# Design review: a minibinder for a Pseudomonadota acyltransferase domain protein

The target is a phospholipid/glycerol acyltransferase domain-containing protein from Pseudomonadota.

Target sequence: MPTCGHRRGHAVPETDPLKARSAAAFRAFSLYLRWYFARNFRAVRITRAGMPADPAGRPLIICSNHPGWWDPAMFILLMSTLLPHRIGFGPMDAAALNRYGVLRKMGVFGIDPDTRKGAAAFLDSGLRILSDPRSVLFVTAEGAFTDPRSRPVRLRAGIAHLARRVPQAVILPLALEYPFWNERRPEALAHFGPPIQIAAGEATAGWSVAAWTAALEDSLTQAIDSLAAASITRNPALFQELLRGTAGVGGVYDLWRHGAALLRGERFDPSHGGAAHEAPIPEPPSHEGREPPSHEGRG

Starting binder: MDDDDLDDLFDFFGIFHGLFIDEESLDDFIDFFLKDDDDGEYWRRRFRRALDSGDPEELLEVFLELMRYLIRKYFR

Backbone model:
């Protein structure tokens, strides 16, 4: 029989992600992240072919890969630059969120990914969030850090369970990648793929979790491949620049390059990469008892 | 910005108080947003006074005021 004493154990209110979120905190943190990214990346770029669909009156689910530590911050930057009238949300391990509870102001909500109770909480929170047509729910559906080159792309079932229950949502695949191109600092690259949505008919209405999972895996794979193809070109013209890295944040390497140029009396050219003028690296000439030729003088 | 917004910012940046390591980082932050703005010199003076005071709470308050100013400037 329930008693007043039992209610004390159940009095902890469930966090409503829509109520916990703060526009002021999100805006403040997004400004900080712009500065922080500018110190750490050459640029933040989105492919011109991969701009996000933004249909009015429908909430978004963003099904993203998870290549690195920067991904949640990249979500915030993409929201603030490309989807500024929407409200962003994302799940986090409940234990980590309890340690950093202020992240609830960013739209982060807690789940326990390893239990049925946690899976049910993910669905419940997702349904609440996606009832608001302004909402965007980011899901790193692979469930772990995964190299963008890895194949096959495998997703956890949670996003497919959600997709079946939220036919009003539009699902966008998002590919992220952080390669080094020709500069000291890496690029932060993004590409949204075409939307997956319930057509006016019932084409996806009866899809199983397995069918949804396969469709989402295929969609994300295509987005990752499209981003990789653009990234391989190292051609900034294929991208829109969302943020430019700050000049002169070079540290010891730039000082070393400057000093070496001064010692030789040469004009330092910071745009001179090694790739186009790269001399062949001498192969070690069979360490098996042969002295190398005079390769020691090659720079 | 109202009192609830200010409380949210205090809570948020109180946990991340080490986001700026030193005075050079703060100057770089101001330059990033305000390098061609007369208001940039005003904020550098505010921060220099707060740093000279040796009071970490004063530095945090000046930073929160700057964030409020930047939000109004960039999120219209």
């Amino acid at each position: 029989m329930p008693t007043c004493g039992h209610r004390r154990g159940h009095a902890v209110p469930e966090t409503d992600p829509l109520k916990a979120r703060s526009a002021a905190a999100f805006r403040a943190f997004s400004l900080y992240l712009r500065w922080y990214f500018a110190r750490n990346f050459r640029a933040v770029r989105i492919t011109r072919a991969g701009m996000p669909a933004d249909p009015a009156g429908r909430p978004l689910i963003i099904c993203s890969n998870h290549p690195g530590w920067w991904d949640p911050a990249m979500f915030i930057l993409l929201m603030s630059t490309l989807l500024p009238h929407r409200i962003g949300f994302g799940p986090m391990d409940a234990a980590a969120l309890n340690r950093y509870g202020v992240l609830r102001k960013m739209g982060v909500f807690g789940i326990d990914p390893d239990t049925r109770k946690g899976a049910a909480a993910f669905l419940d929170s997702g349904l609440r969030i996606l009832s608001d047509p302004r909402s965007v729910l980011f899901v790193t559906a692979e469930g772990a850090f995964t190299d963008p080159r890895s194949r096959p792309v495998r997703l956890r079932a949670g996003i497919a369970h959600l997709a079946r229950r939220v036919p009003q949502a539009v699902i966008l695949p998002l590919a992220l990648e952080y390669p080094f191109w020709n500069e000291r600092r890496p690029e932060a690259l993004a590409h949204f793929g075409p939307p997956i949505q319930i057509a006016a008919g019932e084409a996806t209405a009866g899809w199983s979790v397995a069918a949804w999972t396969a469709a989402l895996e295929d969609s994300l794979t295509q987005a990752i491949d499209s981003l990789a193809a653009a990234s391989i070109t190292r051609n900034p013209a294929l991208f829109q620049e969302l943020l430019r890295g700050t000049a002169g944040v070079g540290g010891v390497y730039d000082l070393w390059r400057h000093g070496a140029a001064l010692l030789r009396g040469e004009r330092f050219d910071p745009s001179h990469g090694g790739a186009a003028h790269e001399a062949p690296i001498p192969e070690p000439p069979s360490h098996e008892g042969r002295e190398p030729p005079s390769h020691e003088g090659r720079g | 910005m109202d009192d609830d917004d200010l409380d949210d910012l205090f809570d948020f940046f109180g946990i991340f108080h080490g986001l700026f390591i030193d005075e050079e980082s703060l100057d770089d932050f101001i330059d990033f947003f305000l390098k061609d703005d007369d208001d940039g010199e005003y904020w550098r003076r505010r921060f220099r006074r707060a740093l000279d005071s040796g009071d970490p709470e004063e530095l945090l308050e000046v930073f929160l005021e700057l964030m409020r100013y930047l939000i109004r400037k960039y999120f219209r």

Every structure and outcome here is a computed prediction, and none has been measured in a laboratory.

Candidate 1. R76N swaps the binder's final residue, a loop arginine with no lasting contact with the target. Predicted affinity is about the same as for the starting design. N76 also stays clear of the target, while the binder settles a little differently and its D8 no longer rests against target K105. The terminal side chain seems to contribute little, and the swap is not kept.

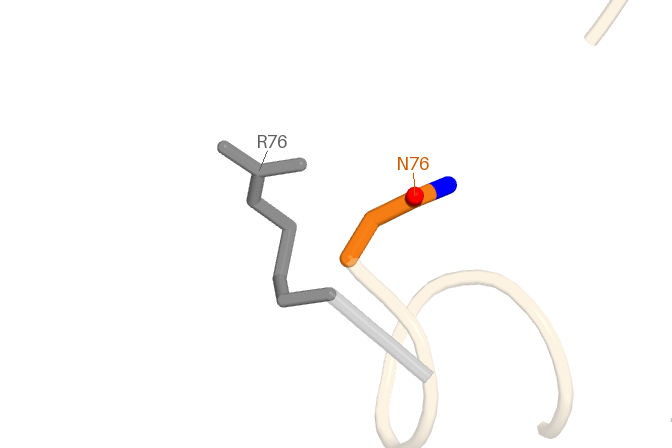
R76N is shown with the old side chain in gray and the new in orange; target residues, blue in the close-ups, are too distant to appear here. Here and below, any dashes link polar atoms that lie close in one sampled model; the description keeps to bonds found in a majority of the models.

Candidate 2. F33W, L70Y and F75Y go into the starting design together. Binder F33, in helix 2, lies against target L31 and W35. In helix 4, L70 only grazes target L31, and F75 touches target R27 and L31. Predicted binding is weaker, and the binder cannot be placed reliably. Larger, more polar side chains may crowd the space around target L31, though no single swap can be blamed. All are dropped.

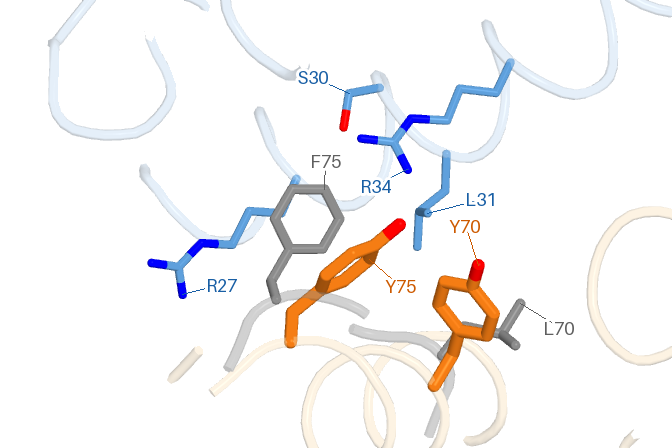
F75Y and L70Y are overlaid on the earlier pose, beside target R27, S30, L31 and R34.

Candidate 3. The swaps are D11E and F12L in helix 1, and S25L in helix 2. Binder D11 forms a salt bridge with target K105, F12 touches target F29, V102 and M106, and S25 sits against target W35. Predicted affinity increases. E11 touches target K105 without the salt bridge, L12 meets target A25, and L25 stays on target W35. Nearby, binder I15 moves from target V102 to F29, L19 moves from target Y32 to W35, and F20 leaves target Y32. Leucine probably covers the tryptophan better than serine, and a smaller residue 12 may let helix 1 reseat, but these effects cannot be separated. This becomes the best design so far.

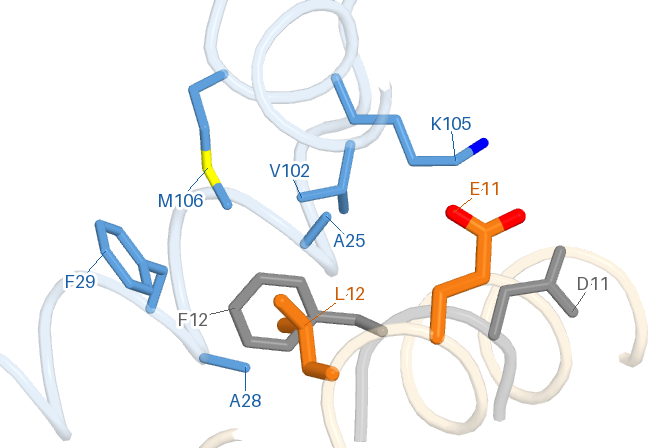
F12L and D11E appear with target A25, A28, F29, V102, K105 and M106.

Candidate 4. F13Y, I15F and F16L all fall in helix 1. In the best design so far, binder F13 has no consistent target contact, I15 touches target F29, and F16 touches target Y32. The result is a better predicted binder. F15 reaches target F29, Y100 and V102, L16 spans target F29 and Y32, and Y13 remains off the interface. Binder E11 gains target V102, L19 regains target Y32, and L12 trades target A25 for A28, while binder F32 loses target L243. Moving the aromatic bulk from position 16 to 15 plausibly fits this hydrophobic patch better. All three swaps carry forward.

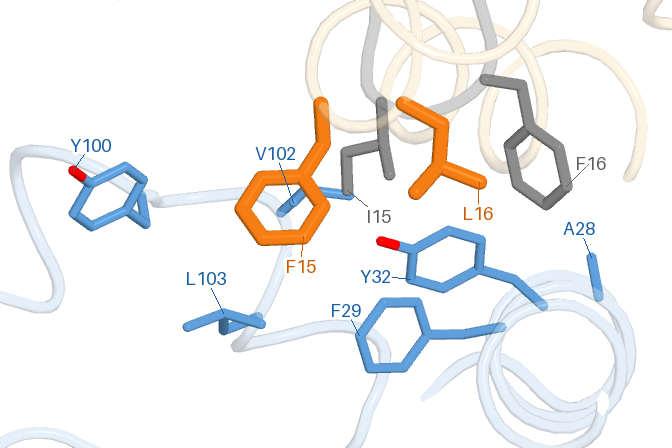
I15F and F16L are drawn among target A28, F29, Y32, Y100, V102 and L103.

Candidate 5. R76N is made again, now on candidate 4, where the arginine still has no regular partner on the target. The swap is predicted to be harmless, with no clear gain. N76 finds no partner either, and candidate 4 remains the best design so far.

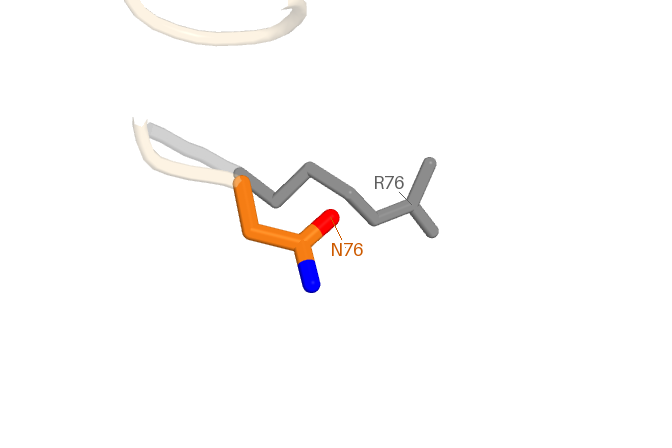
R76N is shown with no target residue near enough to draw.

Candidate 6. This combines F29L in helix 2 with I71Q and F75Q in helix 4. Binder F29 rests on target W35, I71 on target R27 and A28, and F75 on target R27 and L31. Predicted affinity is far lower, and no dependable bound arrangement emerges. The likely cost is putting polar glutamines into a nonpolar contact while also removing a ring from beside target W35. The swaps are discarded.

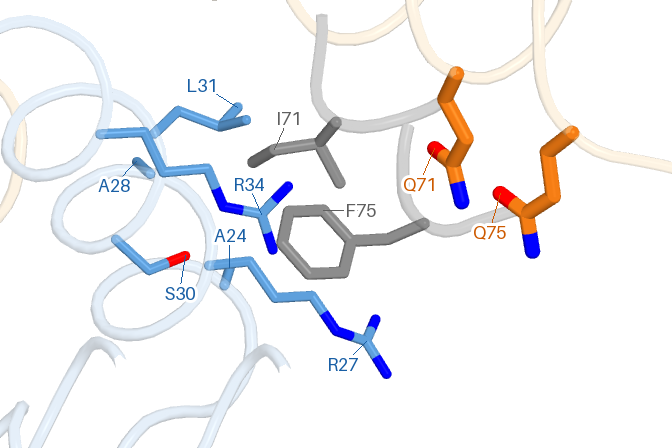
I71Q and F75Q are superimposed on the earlier pose, near target A24, R27, A28, S30, L31 and R34.

Candidate 7. L16I in helix 1 accompanies M67N and L70P in helix 4. Binder L16 contacts target F29 and Y32, M67 contacts target A28, and L70 brushes target L31. Predicted binding is much weaker, with the binder's position left uncertain. Proline within a helix breaks backbone hydrogen bonding, and asparagine is a poor substitute for a nonpolar methionine. Either could explain the loss, so little is learned about L16I. None is kept.

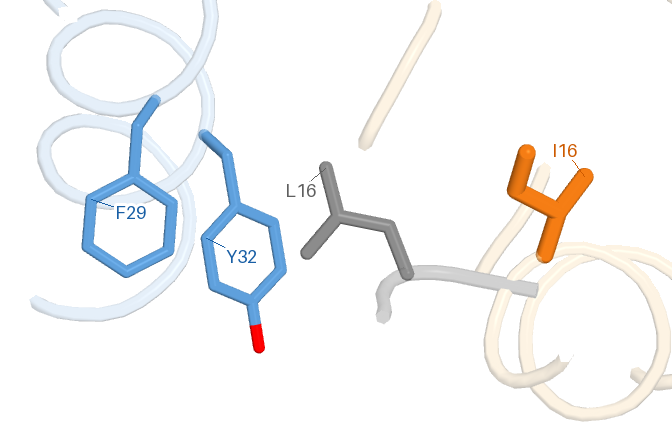
L16I is overlaid on the earlier pose, next to target F29 and Y32.

Candidate 8. D5L, F33Y and Y74A span helices 1, 2 and 4. Binder D5 touches target A24, F33 touches target L31 and W35, and Y74 touches target L31. Predicted affinity decreases sharply, and the model offers no trustworthy placement. Removing the ring at 74 and adding a hydroxyl at 33 may both disturb the cover over target L31, although the share of each swap is unknown. Candidate 4 stands.

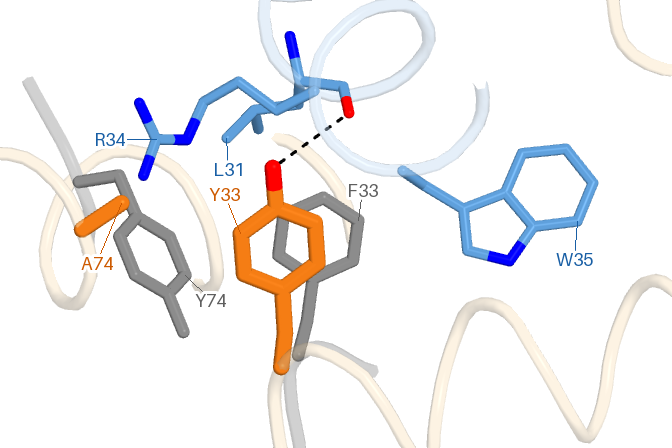
F33Y and Y74A are shown with target L31, R34 and W35.

Candidate 9. Y74I alone replaces the helix 4 tyrosine that lies against target L31. The swap is predicted to be harmful. I74 still reaches target L31, and binder L70 joins it there, but binder F33 loses target W35 and L16 loses target F29. The broad ring may hold the surrounding interface in place in a way that a shorter, branched side chain cannot. The tyrosine stays.

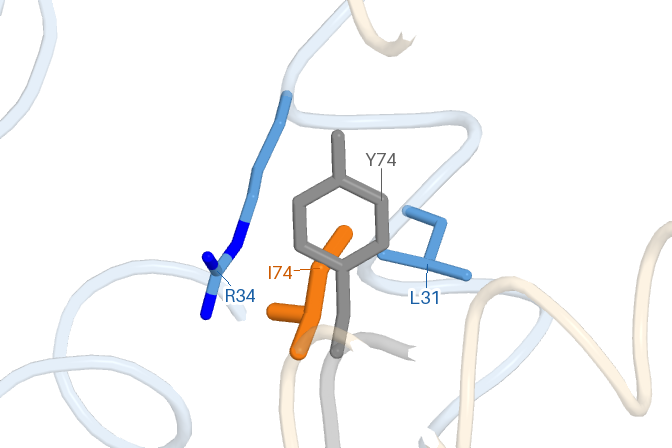
Y74I is drawn beside target L31 and R34.

Candidate 10. L51I changes a helix 3 residue that does not engage the target. Predicted affinity is essentially unchanged. I51 is likewise out of contact, and binder L16 loses its touch on target F29 at no evident cost. This conservative swap away from the interface is not adopted.

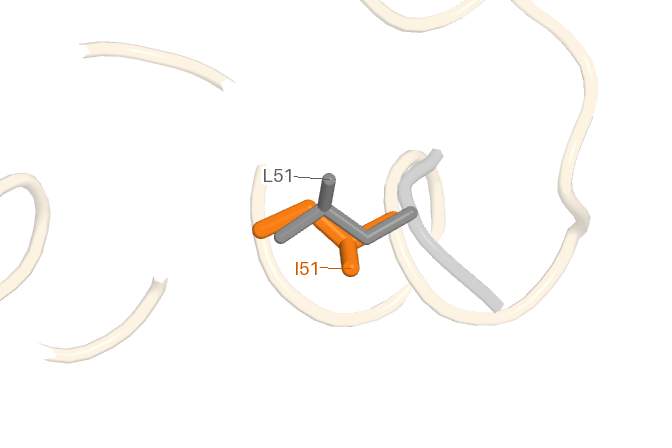
L51I is shown with the old binder aligned to the new pose and no target residue in range.

Candidate 11. R49E in helix 3, P56E in helix 4 and the terminal R76N are made together. None of the old residues holds a contact with the target. Predicted affinity is higher than for candidate 4. The new residues make no lasting contacts either, and binder L16 again loses target F29, so contacts do not explain the gain. A more negative binder may suit a site bearing target R27, R34, R39 and K105, or the swaps may favor the binder's fold. Since R76N alone is neutral, the glutamates are the likelier contributors. This is now the best design so far.

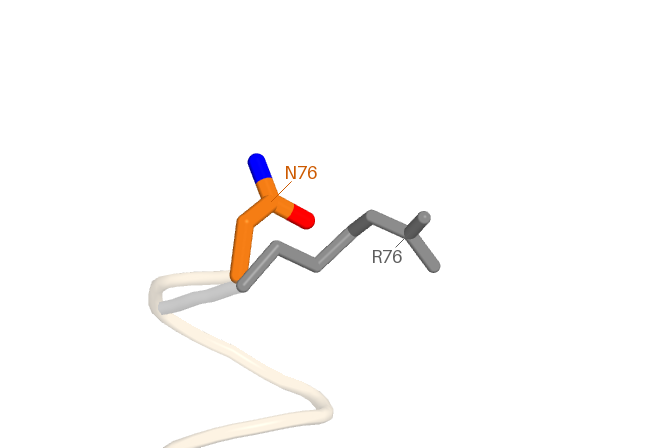
R76N appears without any target residue close by.

Candidate 12. The swaps are H17R, F33N and F75Y. Binder H17, in helix 1, has no settled target contact, F33 touches target L31 and W35, and F75 touches target R27 and L31. This is a poorer predicted binder. N33 only skims target L31 and loses W35, Y75 keeps the old contacts, and R17 makes none. Binder F15 picks up target Y100. The small polar residue at 33 is the most visible weakness, though the other swaps may contribute. All are rejected.

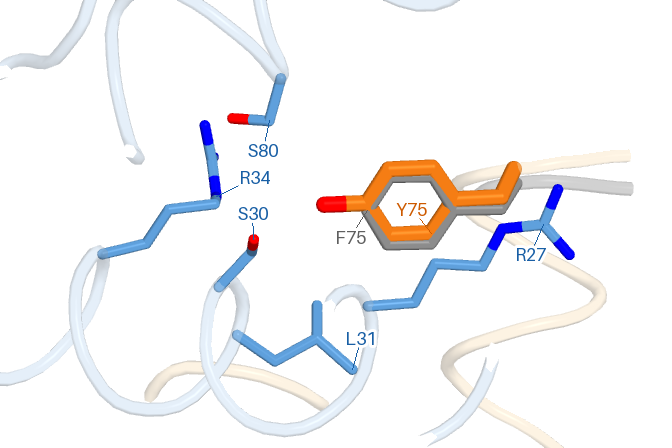
F75Y is shown among target R27, S30, L31, R34 and S80.

Candidate 13. F33L alone replaces the ring that bridges target L31 and W35. Predicted affinity decreases. L33 retains target L31 but misses W35, and the binder moves, bringing its L9 to target A24, F15 to target Y100 and L70 to target L31. These additions do not compensate. Hydrophobicity alone seems insufficient here, and the other substitutions tried are consistent with a need for phenylalanine's particular size and shape. F33 is retained.

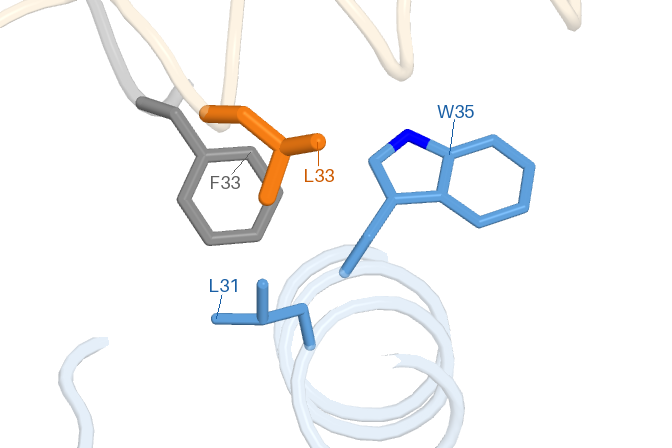
F33L is drawn with target L31 and W35.

Candidate 14. G14Q replaces a helix 1 glycine that has no persistent target contact. Predicted binding is stronger than for candidate 11. Q14 does not engage the target either, so the benefit is probably indirect. Glutamine favors a helix more than glycine does, and may steady the stretch carrying binder L12, F15 and L16. The swap joins the best design so far.

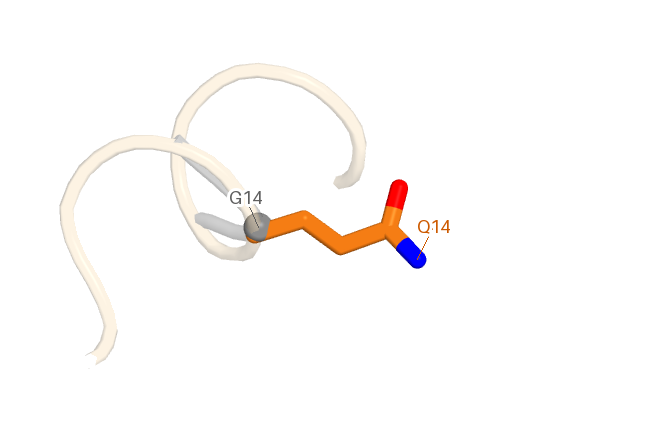
G14Q is shown with the old binder fitted to the new pose and no target residue close enough to include.

Candidate 15. D27E in helix 2 and S53A in helix 3 come with F75Y. Binder D27 and S53 lie off the interface, while F75 touches target R27 and L31. Predicted affinity is lower. Y75 keeps those contacts and adds a hydrogen bond to target S30, while E27 and A53 remain out of contact. The contacts do not account for the decline. Every candidate containing F75Y fares worse, which makes the hydroxyl suspect, but it is never tested alone. The swaps are not kept.

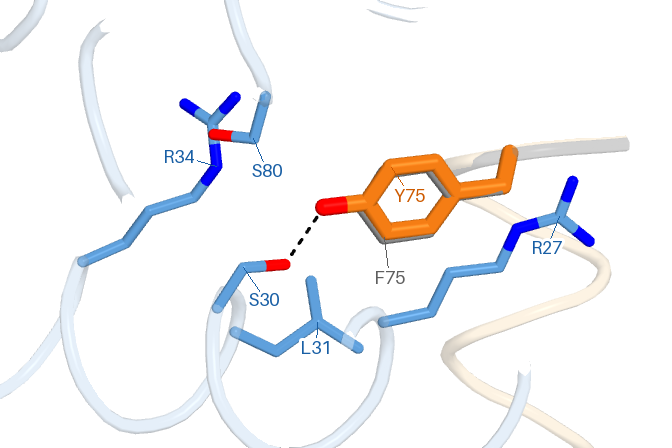
F75Y appears alongside target R27, S30, L31, R34 and S80.

Candidate 14 is the best design overall, with a confidently modelled interface and far higher predicted affinity than the start. It carries D11E, F12L, F13Y, G14Q, I15F, F16L, S25L, R49E, P56E and R76N.

Final binder: MDDDDLDDLFELYQFLHGLFIDEELLDDFIDFFLKDDDDGEYWRRRFREALDSGDEEELLEVFLELMRYLIRKYFN

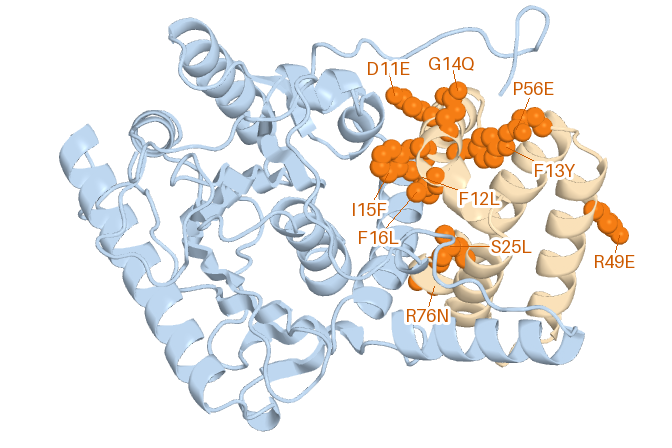
The final complex shows the target in pale blue, the binder in pale orange and the side chains changed from the start as orange spheres.

For this target, the predictions favor broad hydrophobic cover of L31 and W35. Binder F33 bridges the two, with L19, L25, F29 and F32 gathered around target W35, and Y74 and F75 on target L31. The evidence for keeping an aromatic ring is most direct at binder positions 33 and 74. Nonpolar M67 and I71 in the binder cover target A28, while its L12, F15 and L16 suit the patch formed by target F29, Y32 and V102.

At the edges, binder D8 pairs with target K105, D28 pairs with target R39 and hydrogen-bonds to W35, and E11 hydrogen-bonds to the backbone of target V102. Away from the interface, the predictions favor glutamine over glycine at binder position 14 and, less certainly, glutamates at 49 and 56. They argue against shrinking the binder's rings at 33 or 74. From combined swaps, they also caution against bulkier rings at 33, polar replacements at 33, 67, 71 or 75, and proline in the middle of helix 4.